Substitutions in an antibody Fv designed against acylphosphatase

The target is acylphosphatase from the Terrabacteria group: MEAVHLLVSGTVQGVGYRAACRRAAESAGATGWVRNLDDGRVEAVVAGSREAVEAMVVWCHEGPRAAVVDRVEAAPLDAPPPGLADRFEVR

The starting Fv, with its heavy chain (HC) and light chain (LC) each numbered sequentially: VH: QVQLQQSGAELMNPGASVKISCKSTGYTSPDYLIEWVKQRPGHGLEWMGEIDLEERKPNHNEKFKGKAIFTADASSNTAYMELSSLTSEDSAVYYCAREDDDIGSGLAYWGQGTLVTVSA VL: DVLMTQTPLSLPVSLGDQASISCRSSQTLVDAIGNNLLEWYLQKPGQSPKLLIYKASNRASGVPDRVSGSGSGTDFTLKISRVEAEDLGVYYCFQDKKVPLTFGGGTKLEIK

Folding the sequences together gives this model.
């Protein structure tokens, strides 16, 4: 399966981004995690089918209703990181 | 067994301010919004805004900017809404609500409502 | 703002009837991954609203099979296959895709 590392910049913290990301990932059939970084960005790892990963990258550019996403930096991973939970996690 | 418990009914004079609380119990998830909803008699439901309980960052319906202030105390899992410069238009039941961790989308949990009555 | 238009405003029924309530949004409610961000709530007199349907068609916990949601994009329907007394009250559709979040005007389901 595929995996991607994402860094999301903009007005993306305090707008429910992590919870919305988890719901989007569950709906798309993706696993991984999302967290807030101290610098104001949101960081995520998304793993799943090619279609699920691609959908989640598109979703991250949109974000939840109150977000203003300025940039999404997507870096493909060679393989899903070991130790991912069965469900997408909020950290 | 998530519950939202709101503060009790308030009878207020015009021009006063009131602060309504919404305490969450039975919740372990760190990142969900509390939504605030107004219901006037004879009117439907109206979304007022929301606050991220952990980061304490509000997002308002523009209609209620200047009328409502949303705050939160993460250590007590309590959200607050303060209404200022009360008029008869503010007489309503006010609800808090939030989503369920496992079901996802949708306001699965609602407080019992807080009646605010502003005397004419 | 996303305008939510419910019809009818009042729906008188006999117990056992089928009931159908329409909700139309002024903008698409489909998000980037294909979910319709539309919900249905029932409010009985003196009670808080109760979530019935989320993402247009998924029943919330404890909602009986006779209550169903359908539709996509801008046109949504709530159906009750055989109305029971516990189904009486005011039904609201609600969109949570775009700020401000907006409810429909409500549909009162009541006995003839």
């Amino acid at each position: 399966m595929e995996a991607v590392h994402l860094l999301v910049s903009g007005t993306v913290q305090g707008v429910g981004y992590r919870a919305a990301c988890r719901r989007a990932a569950e709906s798309a059939g993706a696993t991984g995690w999302v967290r807030n970084l101290d610098d104001g960005r949101v960081e995520a790892v998304v793993a799943g089918s090619r279609e699920a990963v691609e959908a989640m990258v598109v979703w991250c550019h949109e974000g939840p209703r109150a977000a203003v996403v300025d940039r999404v930096e997507a870096a493909p991973l060679d393989a899903p990181p070991p130790g991912l939970a069965d469900r997408f996690e909020v950290r | 067994q998530v519950q939202l418990q709101q503060s009790g009914a308030e009878l207020m004079n015009p021009g006063a301010s009131v602060k309504i609380s919404c305490k969450s119990t039975g919740y372990t998830s760190p990142d969900y919004l509390i939504e605030w909803v107004k219901q006037r008699p004879g009117h439907g439901l109206e979304w007022m805004g929301e606050i991220d309980l952990e980061e304490r960052k509000p997002n308002h319906n523009e209609k209620f900017k200047g009328k409502a202030i949303f705050t939160a105390d993460a250590s007590s899992n309590t959200a607050y809404m303060e209404l200022s410069s009360l008029t008869s238009e503010d007489s309503a039941v006010y609800y808090c609500a939030r989503e369920d961790d496992d079901i996802g989308s949708g306001l699965a949990y609602w407080g019992q409502g807080t009646l605010v009555t502003v005397s004419a | 703002d996303v305008l939510m238009t419910q019809t009818p405003l009042s729906l008188p029924v006999s117990l056992g009837d089928q009931a159908s309530i329409s909700c139309r949004s002024s903008q698409t409610l489909v998000d980037a991954i294909g979910n319709n961000l539309l919900e249905w709530y029932l409010q009985k007199p003196g009670q808080s609203p109760k979530l019935l349907i989320y993402k247009a068609s998924n029943r919330a916990s404890g909602v009986p099979d006779r209550v169903s949601g359908s539709g996509s994009g801008t046109d949504f329907t709530l159906k009750i296959s055989r109305v029971e007394a516990e189904d009486l009250g005011v039904y609201y559709c609600f969109q949570d895709k775009k700020v401000p979040l907006t409810f429909g005007g409500g549909t009162k389901l009541e006995i003839k």

All structures here are computed, so every effect on binding is a prediction rather than a measurement.

Round 1 makes HC P30G/Y32V in CDR-H1, where neither Pro30 nor Tyr32 holds a steady contact with the target. The pair tends to leave predicted binding alone, so the starting design remains the current lead. Neither replacement finds a partner, although HC Asp31 now rests against target Gly16.

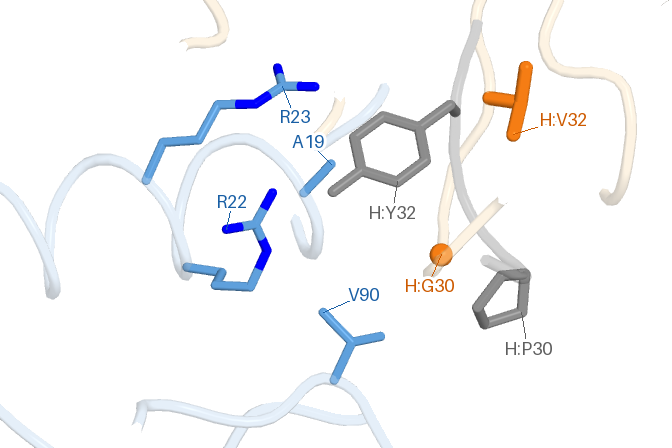
HC P30G/Y32V near target Ala19, Arg22, Arg23 and Val90, with old side chains gray, new ones orange and target residues blue. In every panel, a dashed line is a polar contact in that particular model; the description keeps to bonds found in a majority of the models.

Round 2, HC D31G, removes an aspartate that forms a salt bridge with target Arg18 and a hydrogen bond to the backbone of target Ala19. This variant is a stronger predicted binder and becomes the current lead. The glycine only grazes the target, but HC Pro30 now meets target Val90 and HC Leu33 meets target Val15. Dropping the side chain probably lets these nonpolar neighbors settle in, outweighing the salt bridge and some contacts lost elsewhere.

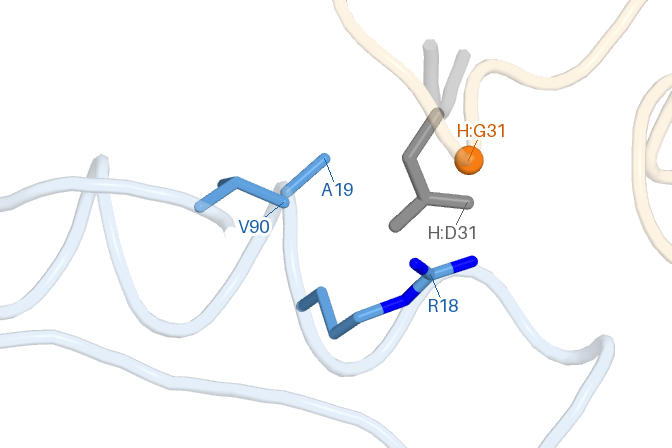
HC D31G with target Arg18, Ala19 and Val90.

Round 3, LC V99L, enlarges a CDR-L3 valine lying against the target's loop residues Arg65 and Ala66. The modeled complex is essentially unaffected, and the substitution is not kept. Leucine touches the same residues, so its extra carbon seems to add little.

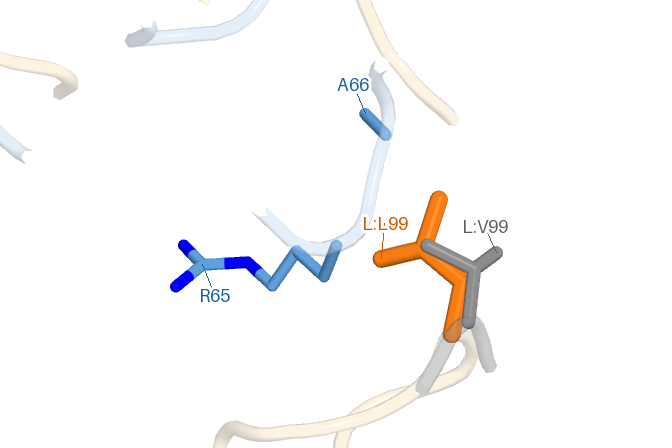
LC V99L with target Arg65 and Ala66.

Round 4 combines HC D52N with LC N35Y. HC Asp52 sits against target Gly14, and LC Asn35 hydrogen-bonds to Ser27 on a target helix. Predicted affinity comes out far behind the current lead, and both are dropped. The variant has no reliable pose to inspect. The lost charge or the bulky ring could be responsible.

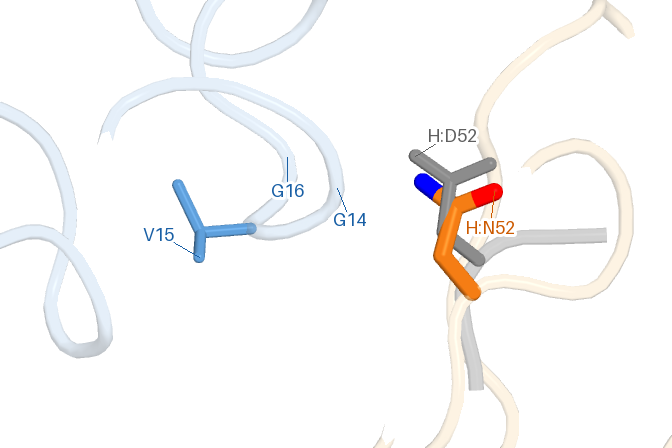
HC D52N with target Gly14, Val15 and Gly16.

Round 5 pairs HC E55Q with LC L101V. HC Glu55 touches target Gly14 and hydrogen-bonds to target Asn36, while LC Leu101 leans on target Arg65. The pair improves predicted binding and enters the current lead. The Asn36 bond goes, but HC Asn59 gains one to the Gly14 backbone, and LC Asp96 forms a salt bridge with Arg65. The smaller valine may make room for that bridge, though neither substitution is tested alone.

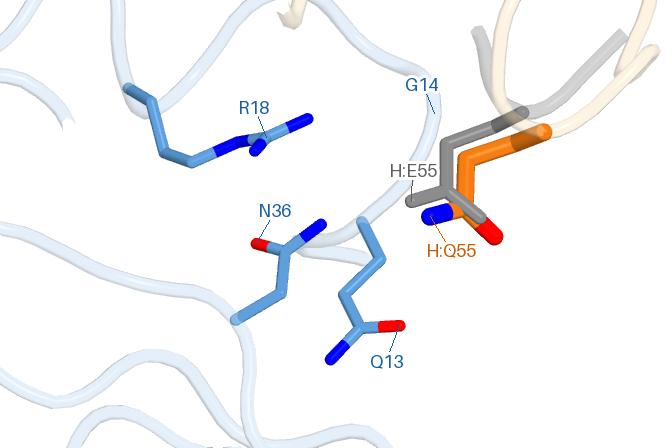
HC E55Q with target Gln13, Gly14, Arg18 and Asn36.

In round 6, consider LC K97R, at a lysine that only brushes target Glu62 and Arg65. It tends to leave predicted binding unchanged and is set aside. The arginine forms a salt bridge with Glu62, but LC Ala32 loses its backbone hydrogen bond to that glutamate, so the two effects may cancel.

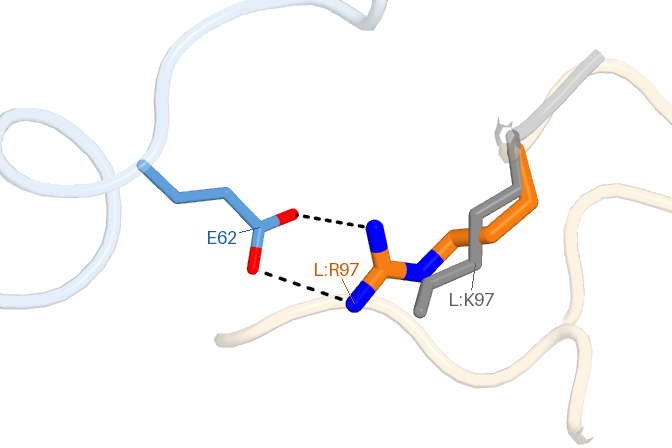
LC K97R with target Glu62.

Round 7 joins HC D52W and LC I33R, replacing the aspartate beside target Gly14 and an isoleucine nestled among target Ala24, Ala55 and Trp59. The variant is a much weaker predicted binder and is discarded. No trustworthy pose emerges. Tryptophan could crowd the glycine loop, and arginine would put a charge in a nonpolar patch. Either may suffice.

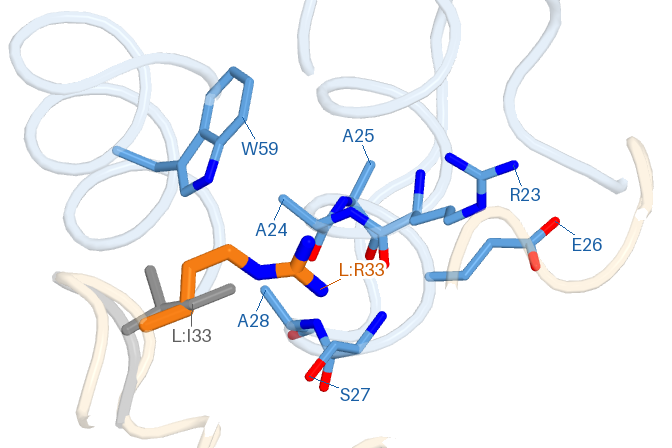
LC I33R laid onto the current lead's pose, with target Ala24, Ser27 and Trp59.

Round 8, HC E99R, reverses the charge of a CDR-H3 glutamate that forms a salt bridge with target Arg23. The modeled complex is about as stable as before, and the glutamate stays. The arginine lies near the like charges of target Arg23 and Arg65, but new salt bridges may compensate: HC Asp102 with target Arg22, and LC Lys97 with target Glu62.

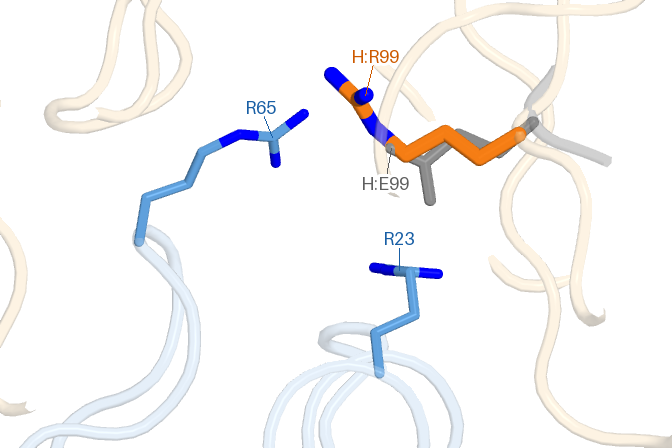
HC E99R with target Arg23 and Arg65.

Round 9 makes LC A32V/N35R/K97R/V99L. In CDR-L1, Ala32 touches target Val58 and Glu62, and Asn35 bonds to target Ser27. In CDR-L3, Lys97 skims target Glu62, and Val99 lies on target Arg65 and Ala66. Predicted affinity comes out ahead, and all four carry forward. LC Val32 extends to target Trp59, LC Arg35 lies along target Ala24 and Ser27, LC Arg97 pairs with Glu62, and LC Lys55 now bonds to Ser27. Since K97R and V99L did little alone, fuller coverage of the helices by CDR-L1 is a plausible cause, though the substitutions may act together.

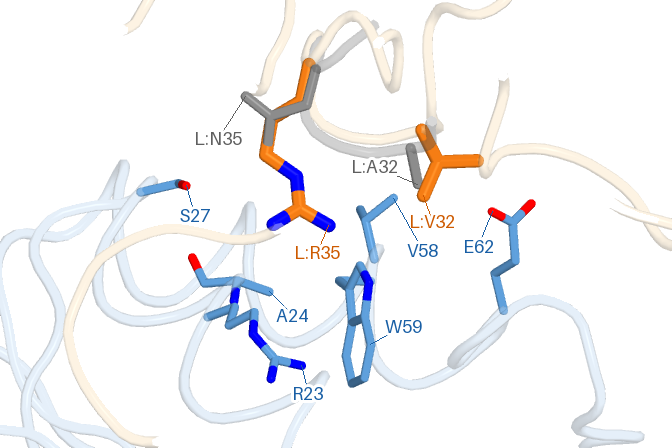
LC A32V/N35R with target Ala24, Ser27, Val58, Trp59 and Glu62.

Round 10, HC D101K, changes a CDR-H3 residue whose backbone hydrogen-bonds to target Arg22. It makes no real difference to predicted binding and is not adopted. The bond survives, presumably because it needs no particular side chain. HC Tyr32 gains contacts with target Ala19 and Arg22, while HC Pro30 leaves target Val90.

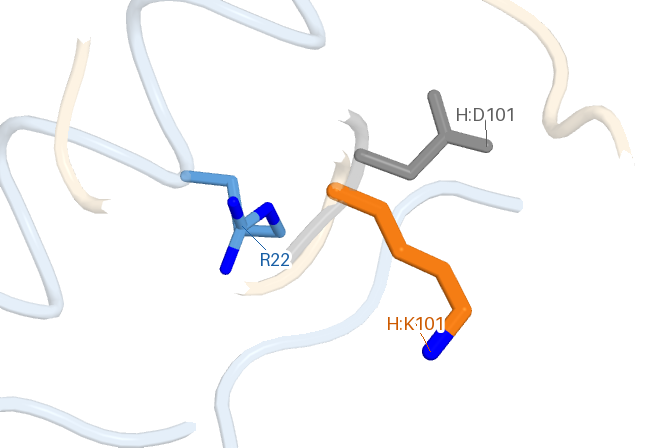
HC D101K with target Arg22.

In round 11, consider LC D96Y, at the aspartate that lies against target Arg65 and pairs with its charge. It tends to worsen predicted binding sharply, so the aspartate stays. Tyrosine hardly reaches Arg65, and HC Leu33 loses target Val15. A new salt bridge from HC Asp101 to target Arg22 does not make up for this. The position probably needs a compact polar partner for Arg65.

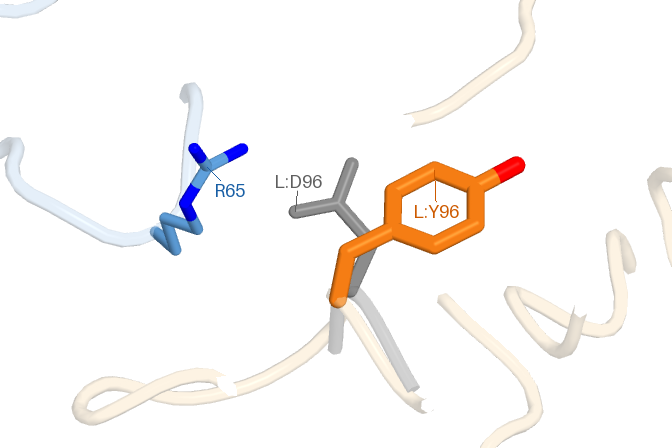
LC D96Y with target Arg65.

Round 12 combines HC E35T/I103S/G104R with LC L99Y. HC Glu35 forms a salt bridge with target Arg65, HC Ile103 has no steady partner, the HC Gly104 backbone bonds to target Arg23, and LC Leu99 covers target Arg65 and Ala66. The variant is a weaker predicted binder and is dropped. HC Ser103 reaches target Glu26 and LC Tyr99 keeps the leucine's contacts, but the salt bridge and backbone bond both disappear. Those losses are likely causes, though neither is isolated.

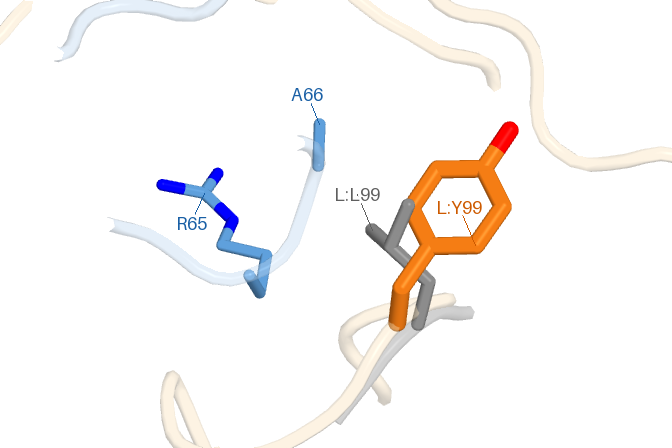
LC L99Y with target Arg65 and Ala66.

Round 13, HC E50R/G104P, replaces another glutamate paired with target Arg65, along with the glycine bonded to target Arg23. The modeled complex is strongly destabilized, and the current lead stands. HC Arg50 sets a positive charge beside Arg65, while the proline, which has no backbone NH and restricts the loop, loses the Arg23 bond. Both plausibly contribute.

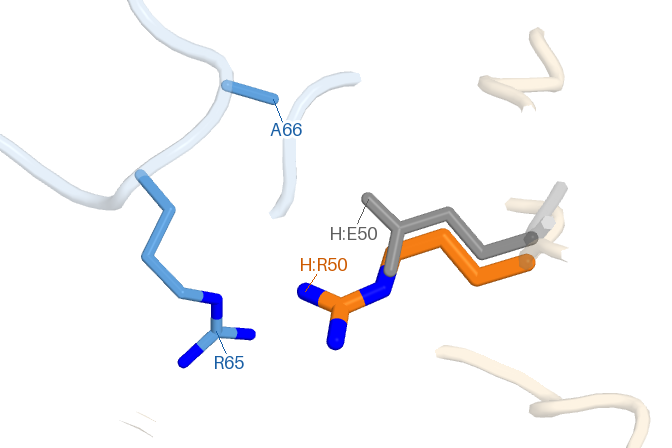
HC E50R with target Arg65 and Ala66.

Round 14 joins HC G31L/I103T and LC D96N/K98A. HC Gly31 grazes target Gly16, Arg18 and Ala19, and HC Ile103 has no steady contact. LC Asp96 pairs with target Arg65, which LC Lys98 only brushes. Predicted affinity comes out about even, and none is kept. HC Leu31 meets target Arg18 and Val90 as HC Pro30 loses Val90, and the HC Thr103 backbone bonds to target Arg23. LC Asn96 still hydrogen-bonds to Arg65, suggesting that a small neutral polar group can serve here, although other gains may mask a cost.

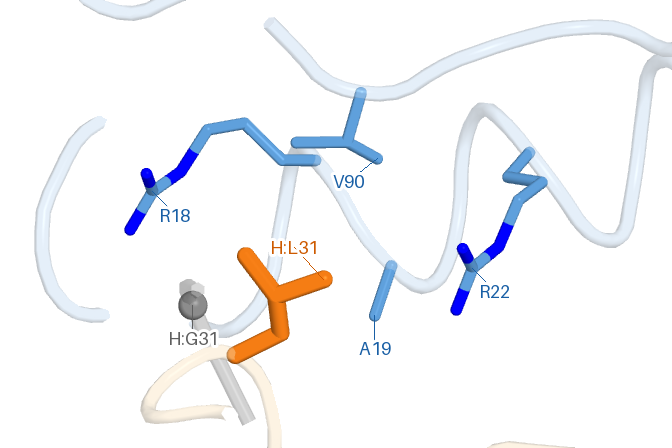
HC G31L with target Arg18, Ala19, Arg22 and Val90.

Round 15 combines HC G31L/S105G with LC R35K/L99Y. HC Gly31 and Ser105 lightly touch target Arg18 and Arg23, respectively. LC Arg35 lies along target Ala24 and Ser27, and LC Leu99 on target Arg65 and Ala66. The set makes predicted binding much worse and is discarded. HC Leu31 again takes over target Val90, LC Lys35 misses Ala24, and LC Tyr99 retains the leucine's partners. These modest shifts do not explain so large a drop, though L99Y also appears in the weaker variant of round 12.

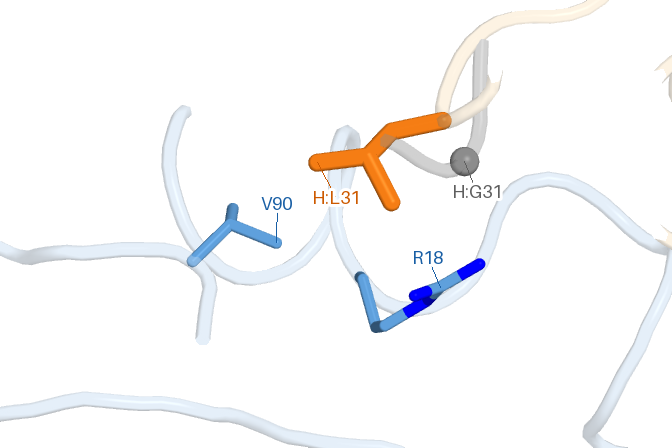
HC G31L with target Arg18 and Val90.

In round 16, consider HC I103Y with LC D31K. The isoleucine has no steady partner, and the aspartate sits at the edge of contact with target Glu62. The pair tends to weaken predicted binding greatly and is not kept. With no dependable pose, the cause is uncertain. Lysine might suit Glu62 but be repelled by nearby target Arg65, or the tyrosine might disturb CDR-H3.

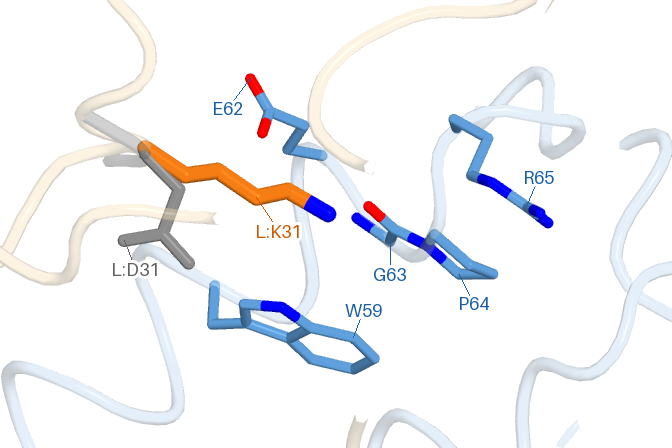
LC D31K laid onto the current lead's pose, with target Trp59, Glu62 and Arg65.

Round 17, HC I103V, shortens that same isoleucine alone. The variant is about level with the current lead in predicted binding and is not adopted. Valine also has no steady contact, which probably explains the lack of effect.

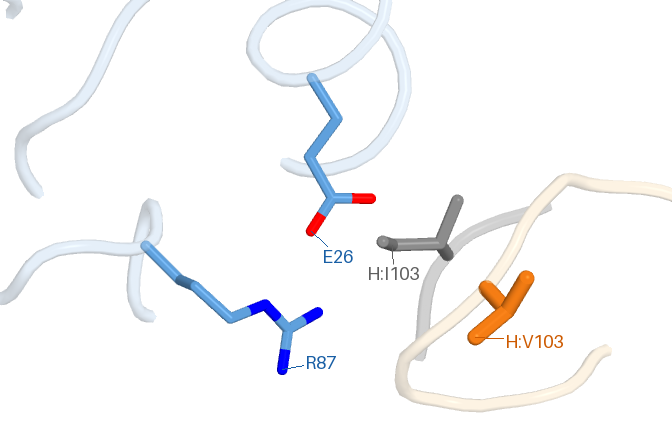
HC I103V with target Glu26 and Arg87.

The best design is the round 9 lead, carrying HC D31G/E55Q and LC A32V/N35R/K97R/V99L/L101V. It is predicted to bind far better than the starting Fv, with a confidently modeled interface: VH: QVQLQQSGAELMNPGASVKISCKSTGYTSPGYLIEWVKQRPGHGLEWMGEIDLEQRKPNHNEKFKGKAIFTADASSNTAYMELSSLTSEDSAVYYCAREDDDIGSGLAYWGQGTLVTVSA VL: DVLMTQTPLSLPVSLGDQASISCRSSQTLVDVIGRNLLEWYLQKPGQSPKLLIYKASNRASGVPDRVSGSGSGTDFTLKISRVEAEDLGVYYCFQDRKLPVTFGGGTKLEIK

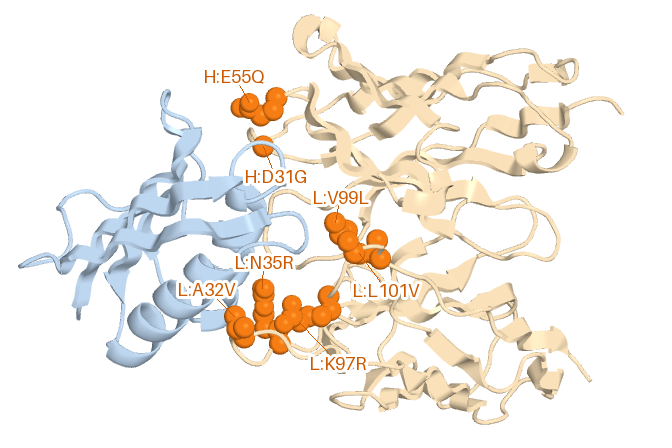
The final complex, with the target pale blue, the binder pale orange and side chains that differ from the start as orange spheres.

On this target, the predictions favor surrounding Arg65 with acids at HC 35, HC 50 and LC 96, where asparagine may also serve, and with aliphatic side chains at LC 99 and LC 101. The target's helical patch of Ala24, Ala55, Val58 and Trp59 suits valine at LC 32 and isoleucine at LC 33, flanked by arginines at LC 35 and LC 97 that reach target Ser27 and Glu62. Glycine at HC 31 appears to let HC Pro30 and Leu33 reach target Val90 and Val15, while HC Asp52 and Gln55 rest against target Gly14. CDR-H3 holds target Arg22 and Arg23 largely through its backbone, tolerating charge reversal at HC 99 or HC 101.

The predictions disfavor tyrosine at LC 96 most clearly. On the weaker evidence of combined substitutions, they also argue against removing the HC acids around target Arg65, replacing HC Asp52 or Gly104, placing a positive charge at LC 31 or LC 33, and putting tyrosine at LC 35, LC 99 or HC 103.